Designing a nanobody against a Granulicella DUF1425 protein

The target was a DUF1425 domain-containing protein from Granulicella, and the sequence used may represent a single domain of it.

Target sequence: MNRMRLLAGAGVVMVLAGVSGCRSPYVQADVKNASGATVNLVEVDYPSASFGVQSLAPGAEFHYRFKILGEGETQILWTDAAEKQHTVKGPSLHEGLQGPLMVTITGATATWETQLH

The site lay mostly on β-strands and their adjoining loops, where acidic side chains sat beside exposed backbone. The binder was a nanobody that met this surface with all three CDR loops.

Starting binder sequence: EVQLVESGGGLVQAGESLRLSCAASGSISKYHTVGWYRQPPGKQREGVAAIFRGGGDIYAESVKGRFAISKANAKNTVYLQMNSLRPEDTAVYYCKVRAGGVRYWGQGTQVTVSS

Predicted starting complex, target first:
């Protein structure tokens, strides 16, 4: 008498460990230099302020947290190793968004990735 | 709107100092960014120094240790102290601020450094 077929299709459901119950009220910004050379005079503009990074070595990251007050566009500026200035517009942000935001300098341009809620 | 007026440019010899001033029509304590840019002859405008409300004062590598940016909130004025000037520092120097998401530029002041 075959009483049970166990379907081995459940897989390992990874139970995510609960975060401490509270979401961060901030955007977690990460500025990454993937250009292969040092970049300088990094400025990140967001709706409520700006922050600066003097220098980012190849592969380096800079972490920053901010609140969004009001709404508006984002932008990154930097100076490359040849002393040429670059400007790349990022996403428009709205007041109250929170979560991760990454901007990666890839050469003469940069890419923005967000998971904001 | 914000108006910016630069002053303090001129002709100097290498090794001398100048102090640039940028008078703002609004309260600079509310500005998100205050800074100085320059445009050398025949080149694109480049950043020189900035103060960020979010943090992180920055300087171009070519001026670090020689130039100092500051602000006097009570005077609504941004300064650029330029010491040990070199012929390579010859440029039109522009004041820039960012307020309320908008970027404002001054008219520029000429700095000429002779050898």
């Amino acid at each position: 008498m075959n009483r049970m077929r166990l379907l081995a299709g459940a897989g390992v459901v990874m139970v995510l460990a609960g975060v401490s119950g509270c979401r961060s009220p901030y955007v977690q910004a990460d500025v990454k230099n993937a250009s292969g050379a040092t970049v300088n005079l990094v400025e990140v503009d967001y709706p409520s302020a700006s922050f600066g990074v003097q220098s980012l070595a190849p592969g380096a990251e800079f972490h920053y947290r901010f609140k969004i007050l009001g709404e508006g566009e984002t932008q990154i500026l930097w100076t490359d190793a040849a002393e040429k200035q670059h400007t790349v517009k990022g996403p428009s942000l709205h007041e109250g968004l929170q979560g991760p935001l990454m901007v990666t300098i890839t050469g003469a341009t940069a890419t923005w990735e967000t998971q904001l809620h | 709107e914000v108006q910016l007026v630069e002053s303090g440019g001129g002709l100097v010899q290498a090794g001398e100092s100048l102090r640039l001033s940028c008078a703002a029509s609004g309260s600079i304590s509310k500005y998100h960014t205050v800074g100085w840019y320059r445009q050398p002859p025949g080149k694109q405008r480049e950043g020189v120094a900035a103060i960020f409300r979010g943090g992180g004062d920055i300087y171009a590598e070519s001026v670090k240790g020689r130039f100092a940016i500051s602000k006097a909130n009570a005077k609504n004025t941004v300064y650029l102290q330029m010491n040990s000037l070199r012929p390579e520092d010859t440029a039109v120097y522009y004041c820039k601020v960012r307020a309320g998401g908008v970027r404002y530029w001054g008219q520029g002041t000429q700095v000429t450094v002779s050898s």

All structures and binding effects described here, however plausible, were computed and not measured. Each variant added one mutation to the baseline, meaning the best design up to that point.

1. Binder Phe52 in CDR2, which rested against target Glu43, Ser50, Phe51 and Gly52, was mutated to Thr. Introducing this mutation decreased the binder's predicted affinity. The variant could not be placed reliably on the target, so any explanation was tentative, but a polar hydroxyl may have suited this patch poorly.

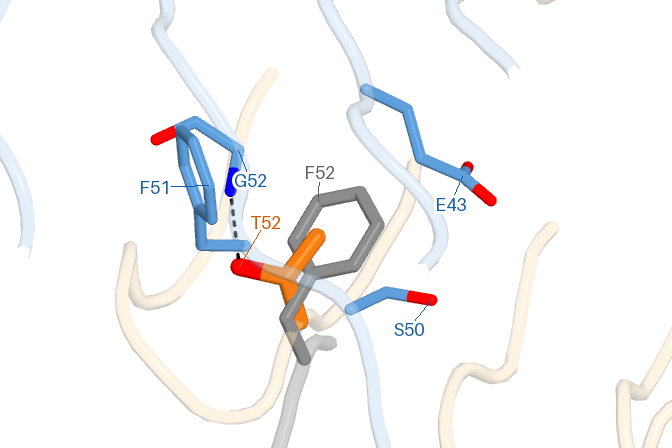
Binder Phe52 to Thr, with the old side chain in gray, the new one in orange, and target Glu43, Ser50, Phe51 and Gly52 in blue. Only one of the repeated predictions is pictured each time, with dashes for its possible hydrogen bonds; some don't hold up in repeat predictions, and the text doesn't count them.

2. Binder Arg103 in CDR3, which formed a salt bridge with target Asp45, was mutated to Ile. Engagement with the target was predicted to be preserved, and the baseline was retained. Ile made no lasting contact, while binder Thr33 gained a hydrogen bond to target Glu43 and binder His32 lost one to target Ser48. This salt bridge appeared dispensable.

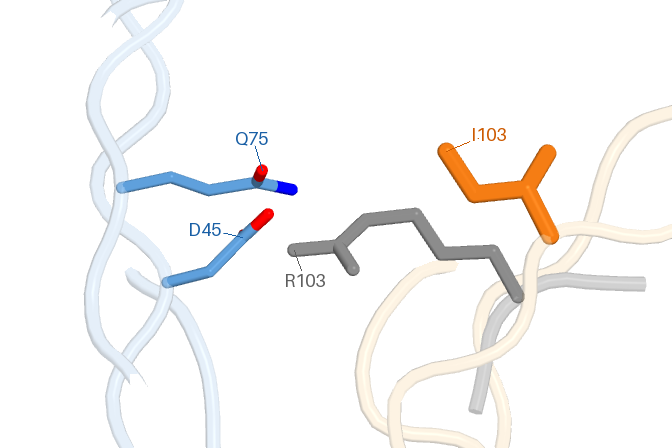
Binder Arg103 to Ile, beside target Asp45 and Gln75.

3. Binder Tyr59 in CDR2, whose backbone hydrogen-bonded to target Gln54, was mutated to His. The variant's modelled grip was about as tight as before, and it was not adopted. The hydrogen bond remained, probably because it did not involve the binder's side chain.

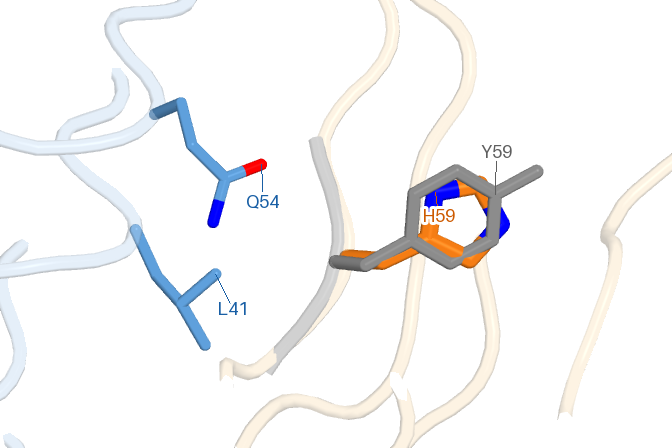
Binder Tyr59 to His, beside target Leu41 and Gln54.

4. Binder Arg98 in CDR3 was mutated to Val. The arginine had lain against target Asp45 in a salt bridge and hydrogen-bonded to target Ser50 and the backbone of target Tyr46 and Ala49. Introducing Val lowered the computed affinity. No dependable binding arrangement emerged, plausibly because a short hydrocarbon could supply neither the charge nor the hydrogen bonds.

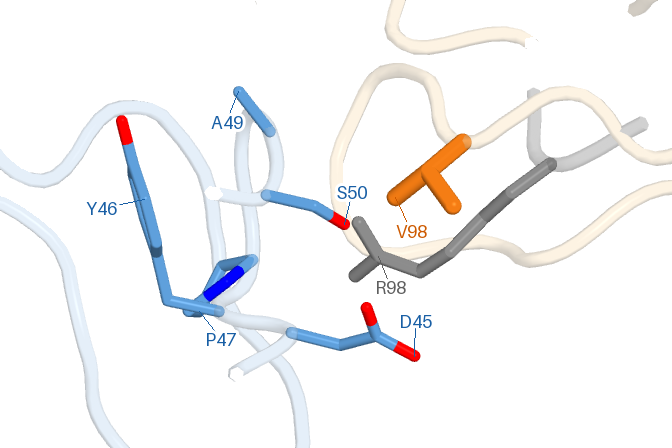
Binder Arg98 to Val, beside target Asp45, Tyr46, Pro47, Ala49 and Ser50.

5. Binder His32 in CDR1, which touched target Ser48 and Ala49 and hydrogen-bonded to the former's backbone, was mutated to Thr. Predicted engagement was greatly enhanced, and this variant became the baseline. The new Thr had no persistent contact, but binder Thr33 settled against target Ser50, and the backbone of binder Gly47 bonded to target Gln85. Binder Gly54 lost its hydrogen bonds to target Ser50 and Tyr64. The smaller residue may have let its neighbors seat better, although the contacts did not fully explain the gain.

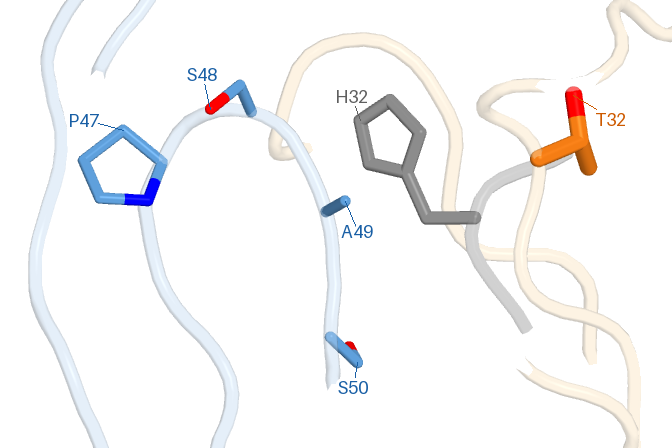
Binder His32 to Thr, beside target Pro47, Ser48, Ala49 and Ser50.

6. Binder Phe52, still lying on target Glu43, Ser50, Phe51 and Gly52, was mutated to Lys. The variant's predicted grip was far looser than the baseline's, and its position on the target was uncertain. Despite the nearby glutamate, the cost of partly burying a charge probably outweighed any attraction.

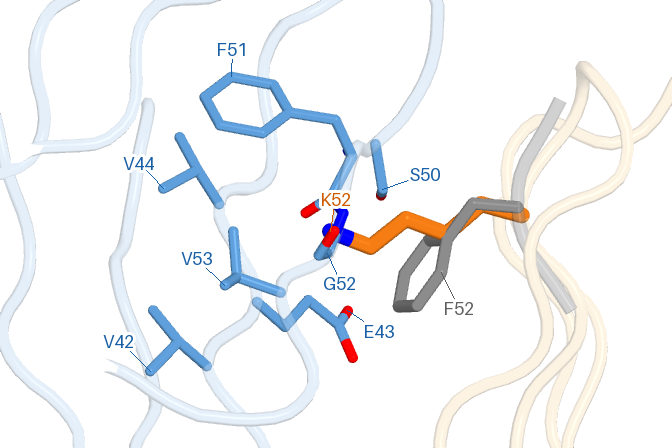
Binder Phe52 to Lys, overlaid on the earlier design's pose, near target residues including Glu43, Ser50, Phe51 and Gly52.

7. Binder Arg103 was mutated to Asp. In this baseline, the arginine paired with target Asp45 and also touched and hydrogen-bonded to target Gln75. Introducing Asp increased the predicted affinity, and the mutation was carried forward. Asp found no stable partner, and the binder shifted. Binder Thr32 met target Ala49, and binder Thr33 traded packing against target Ser50 for a hydrogen bond to target Glu43. Hydrogen bonds from binder Gly47 to target Gln85 and from binder Arg98 to target Tyr46 disappeared, and binder Glu46 approached the like-charged target Glu83. Since Ile had brought no gain on the earlier baseline, the benefit may have come from repositioning more than from removing Arg.

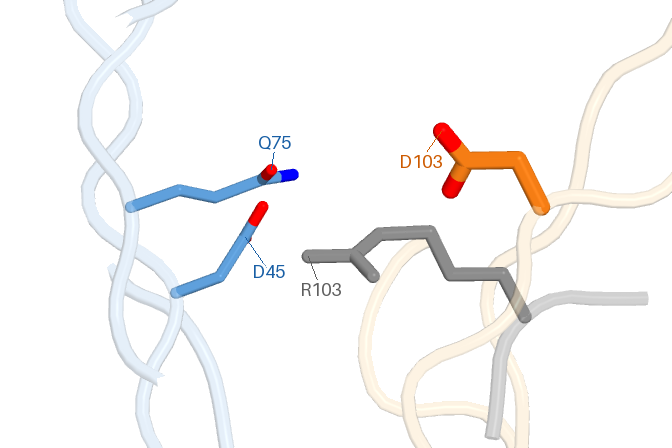
Binder Arg103 to Asp, beside target Asp45 and Gln75.

8. Binder Lys30 in CDR1, which had no regular contact with the target, was mutated to Asp. Engagement was expected to be preserved, and the baseline stood. Asp also stayed clear of the target, which probably explained why reversing the charge mattered so little.

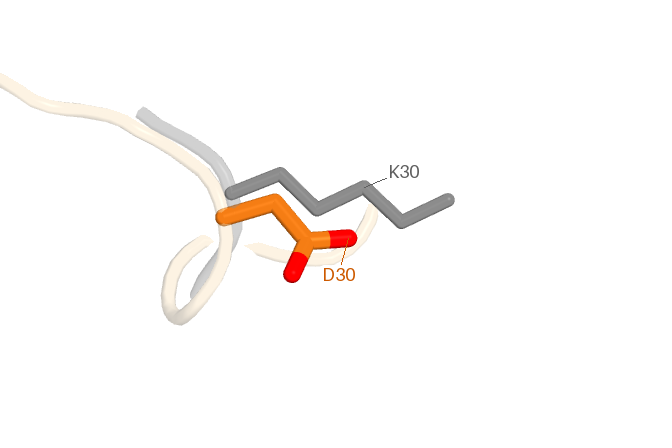
Binder Lys30 to Asp, with no target residue near enough to show.

9. Binder Thr32, now resting on target Ala49, was mutated to Asn. This variant's computed grip was looser than before. Asn kept that contact, but the salt bridge between binder Lys96 and target Glu43 was lost. The longer, more polar side chain may have disturbed the fit indirectly.

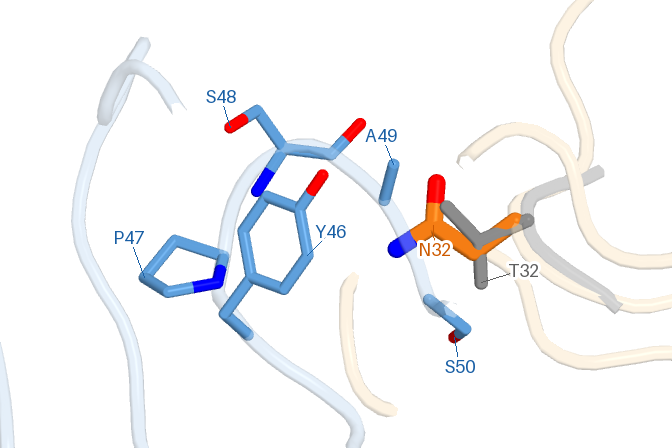
Binder Thr32 to Asn, beside the target stretch from Tyr46 to Ser50.

10. Binder Gly54 in CDR2, whose backbone hydrogen-bonded to target Tyr64 and the backbone of target Ser50, was mutated to Ala. Introducing this methyl group sharply decreased the predicted affinity. Ala only grazed target Tyr46, Ala49, Ser50 and Tyr64. Binder Arg53 lost its packing against target Ala49, and binder Gly55 and Ile58 lost their contacts with target Gly52. The loop probably needed glycine's small size or backbone freedom to lie so close.

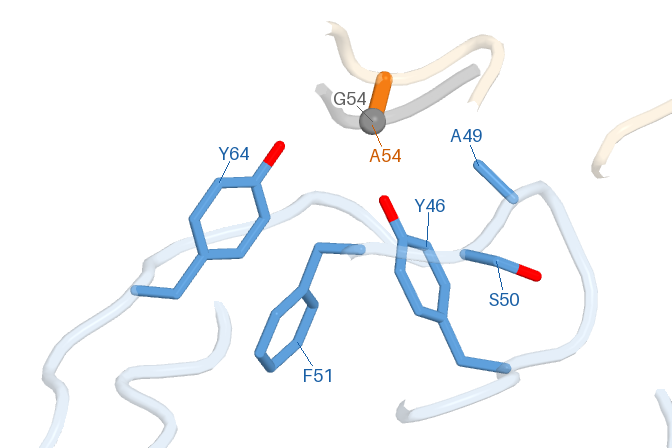
Binder Gly54 to Ala, beside target Tyr46, Ala49, Ser50, Phe51 and Tyr64.

11. Binder Phe52, which covered target Glu43, Ser50, Phe51 and Gly52, was mutated to Asn. Modelled engagement was severely impaired. Asn touched the first three and hydrogen-bonded to target Ser50, and binder Thr32, Thr33 and Lys64 gained contacts. However, binder Lys96 lost its salt bridge to target Glu43. The added interactions apparently could not make up for that bridge and the missing nonpolar surface.

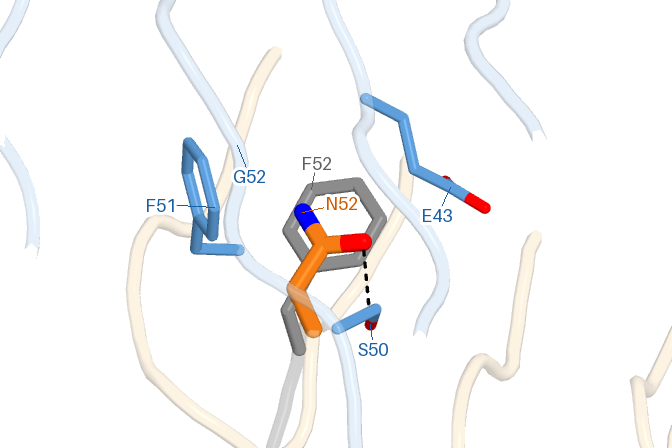
Binder Phe52 to Asn, beside target Glu43, Ser50, Phe51 and Gly52.

12. Binder Gly55 in CDR2, which shared a backbone-to-backbone hydrogen bond with target Gly52, was mutated to Val. The variant's predicted grip was much looser, and no trustworthy arrangement of the complex was found. A branched side chain may have kept the backbones apart or prevented a turn that glycine allowed.

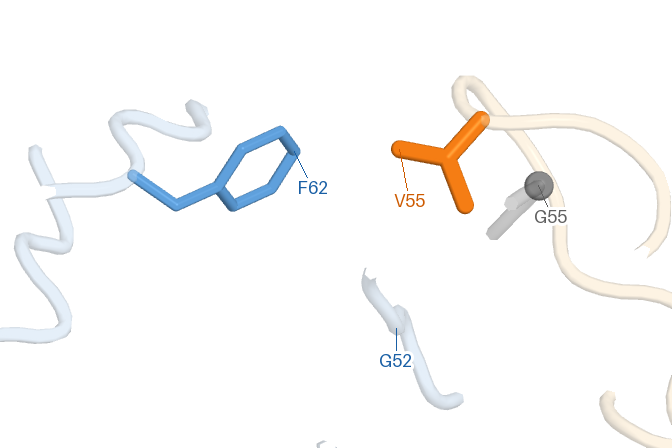
Binder Gly55 to Val, beside target Gly52 and Phe62.

13. Binder Asp57 in CDR2, which only brushed target Gln54, was mutated to Asn. Introducing the neutral amide decreased the computed affinity. Asn brushed the same residue, so the contacts did not account for the result.

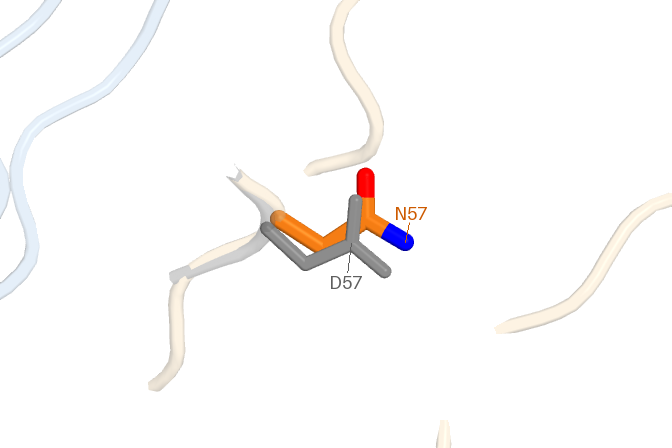
Binder Asp57 to Asn, with no target residue close enough to draw.

14. Binder Ile58 in CDR2, which nestled against target Leu41, Gly52, Val53 and Gln54, was mutated to Met. Engagement was predicted to be impaired. Met reached target Val42 and gave up target Val53 while keeping the other contacts. Both side chains are hydrophobic, so the stiffer, branched shape of Ile was probably the better fit.

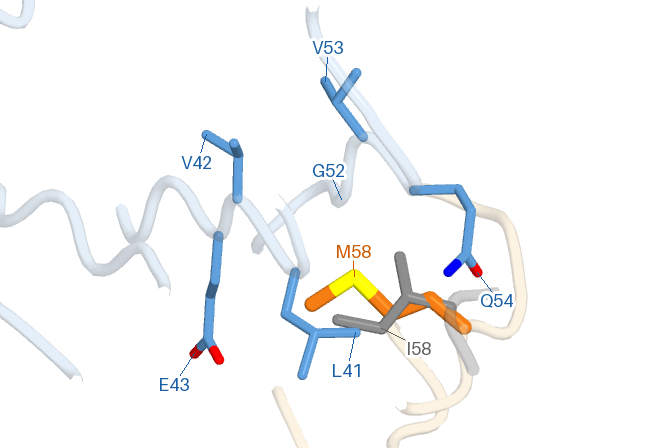
Binder Ile58 to Met, near target residues including Leu41, Val42, Gly52, Val53 and Gln54.

15. Binder Arg98, which still lay against target Asp45 in a salt bridge, was mutated to Asp. The variant's modelled grip was far looser than before, and its placement could not be resolved. Replacing an attractive pair with two negative charges was the likely cause, consistent with the loss seen for Val.

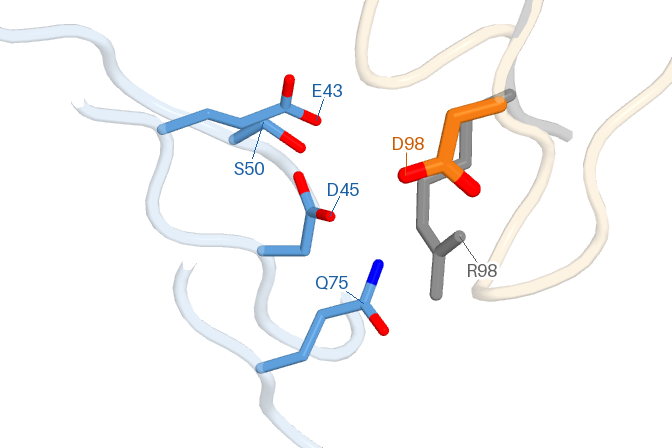
Binder Arg98 to Asp, overlaid on the earlier design's pose, beside target Glu43, Asp45, Ser50 and Gln75.

16. Binder Phe52, in contact with target Glu43, Ser50, Phe51 and Gly52, was mutated to Val. Introducing Val increased the predicted affinity, and this variant became the baseline. Val touched the same residues, but the binder shifted. Binder Thr33 and Arg53 gained hydrogen bonds to the backbone of target Ser50, giving up bonds to target Glu43 and Ser48, respectively. Binder Thr33 also leaned on target Ser50, while binder Thr32 left target Ala49. A compact nonpolar residue probably kept the packing while letting the backbones pair. The similarly shaped but polar Thr had fared worse, though on a different baseline.

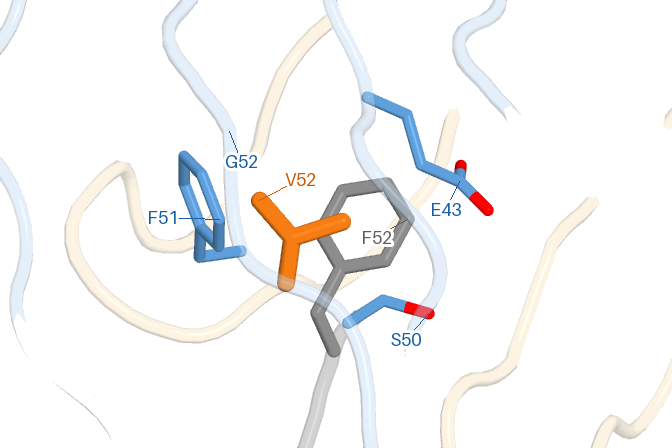
Binder Phe52 to Val, beside target Glu43, Ser50, Phe51 and Gly52.

17. Binder Gly56 in CDR2, which made no sustained target contact, was mutated to Asn. With this mutation, engagement was expected to be impaired. Asn made no such contact either, but binder Arg53 lost its packing against target Tyr64, and binder Gly55 lost its backbone bond to target Gly52. The glycine probably helped shape the loop for its neighbors.

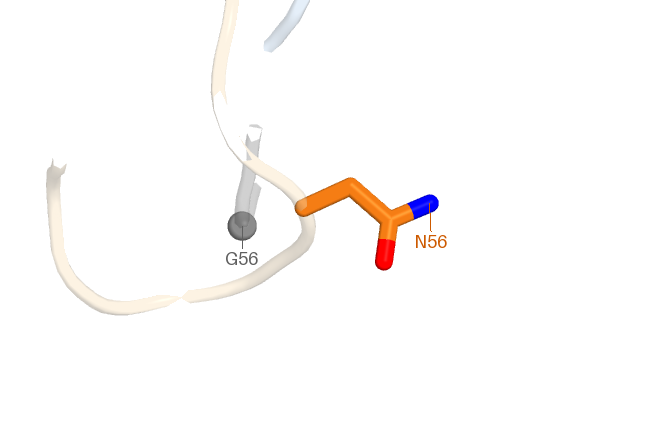
Binder Gly56 to Asn, with no target residue near enough to appear.

18. Binder Thr32, which no longer had a consistent target contact, was mutated to Asn on the updated baseline. The variant's predicted grip was looser than before. Asn skimmed target Ser48, and binder Arg53 moved onto target Ala49, losing its packing against target Ser50 and its hydrogen bond to target Tyr64. New contacts from binder Arg98 to target Gln75 and from binder Gly100 to target Pro47 apparently did not compensate. Again, Asn seemed to act through other residues.

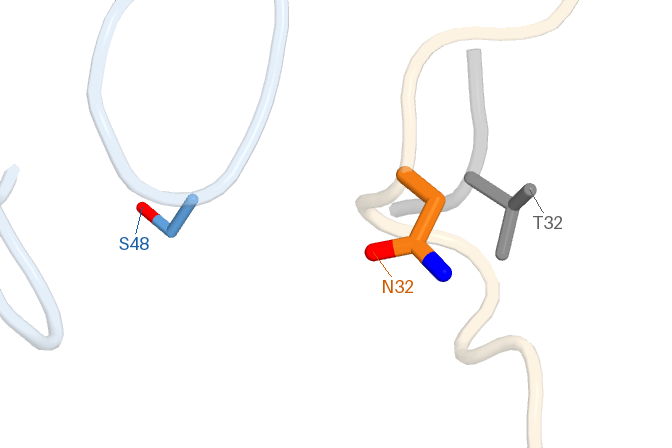
Binder Thr32 to Asn, beside target Ser48.

The best design overall was variant 16, which combined His32 to Thr, Arg103 to Asp and Phe52 to Val. It was predicted to bind far better than the starting nanobody, and its interface was modelled with confidence.

Final binder sequence: EVQLVESGGGLVQAGESLRLSCAASGSISKYTTVGWYRQPPGKQREGVAAIVRGGGDIYAESVKGRFAISKANAKNTVYLQMNSLRPEDTAVYYCKVRAGGVDYWGQGTQVTVSS

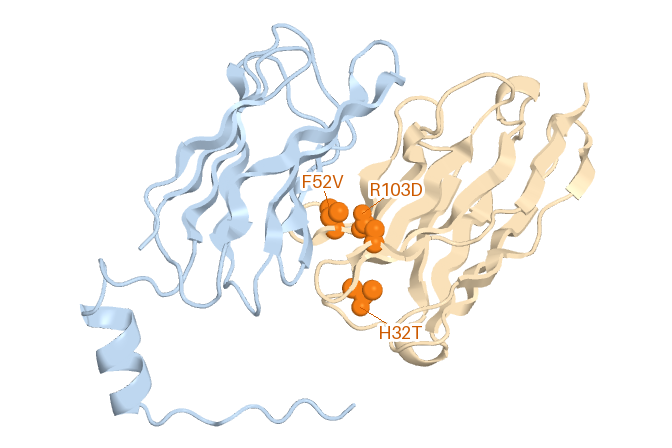
The final complex, with the target in pale blue, the binder in pale orange, and side chains that differ from the start as orange spheres.

For this target, the predictions favored a CDR2 that paired backbone to backbone with the strand carrying target Ser50 and Gly52. In the final design, binder Arg53 and Gly55 made those bonds, supported by binder Thr33 at target Ser50. The preferred side chains were a compact, nonpolar Val at binder position 52 and a branched Ile at 58, with glycines at 54, 55 and 56. At the edges, binder Lys64 and the backbone of binder Tyr59 met target Gln54, and binder Gly101 bonded to the backbone of target Pro47.

The predictions also favored precisely placed positive charge, above all binder Arg98 opposite target Asp45. The bridge from binder Lys96 to target Glu43 looked worth keeping too, although that lysine was never mutated. Binder positions 32 and 103 did best with Thr and Asp, neither of which held a steady target contact in the end. The binder changes to avoid, by these predictions, were polar or charged residues at 52, side chains on the CDR2 glycines, His or Asn at 32, Asn at 57, Met at 58, and loss of Arg98.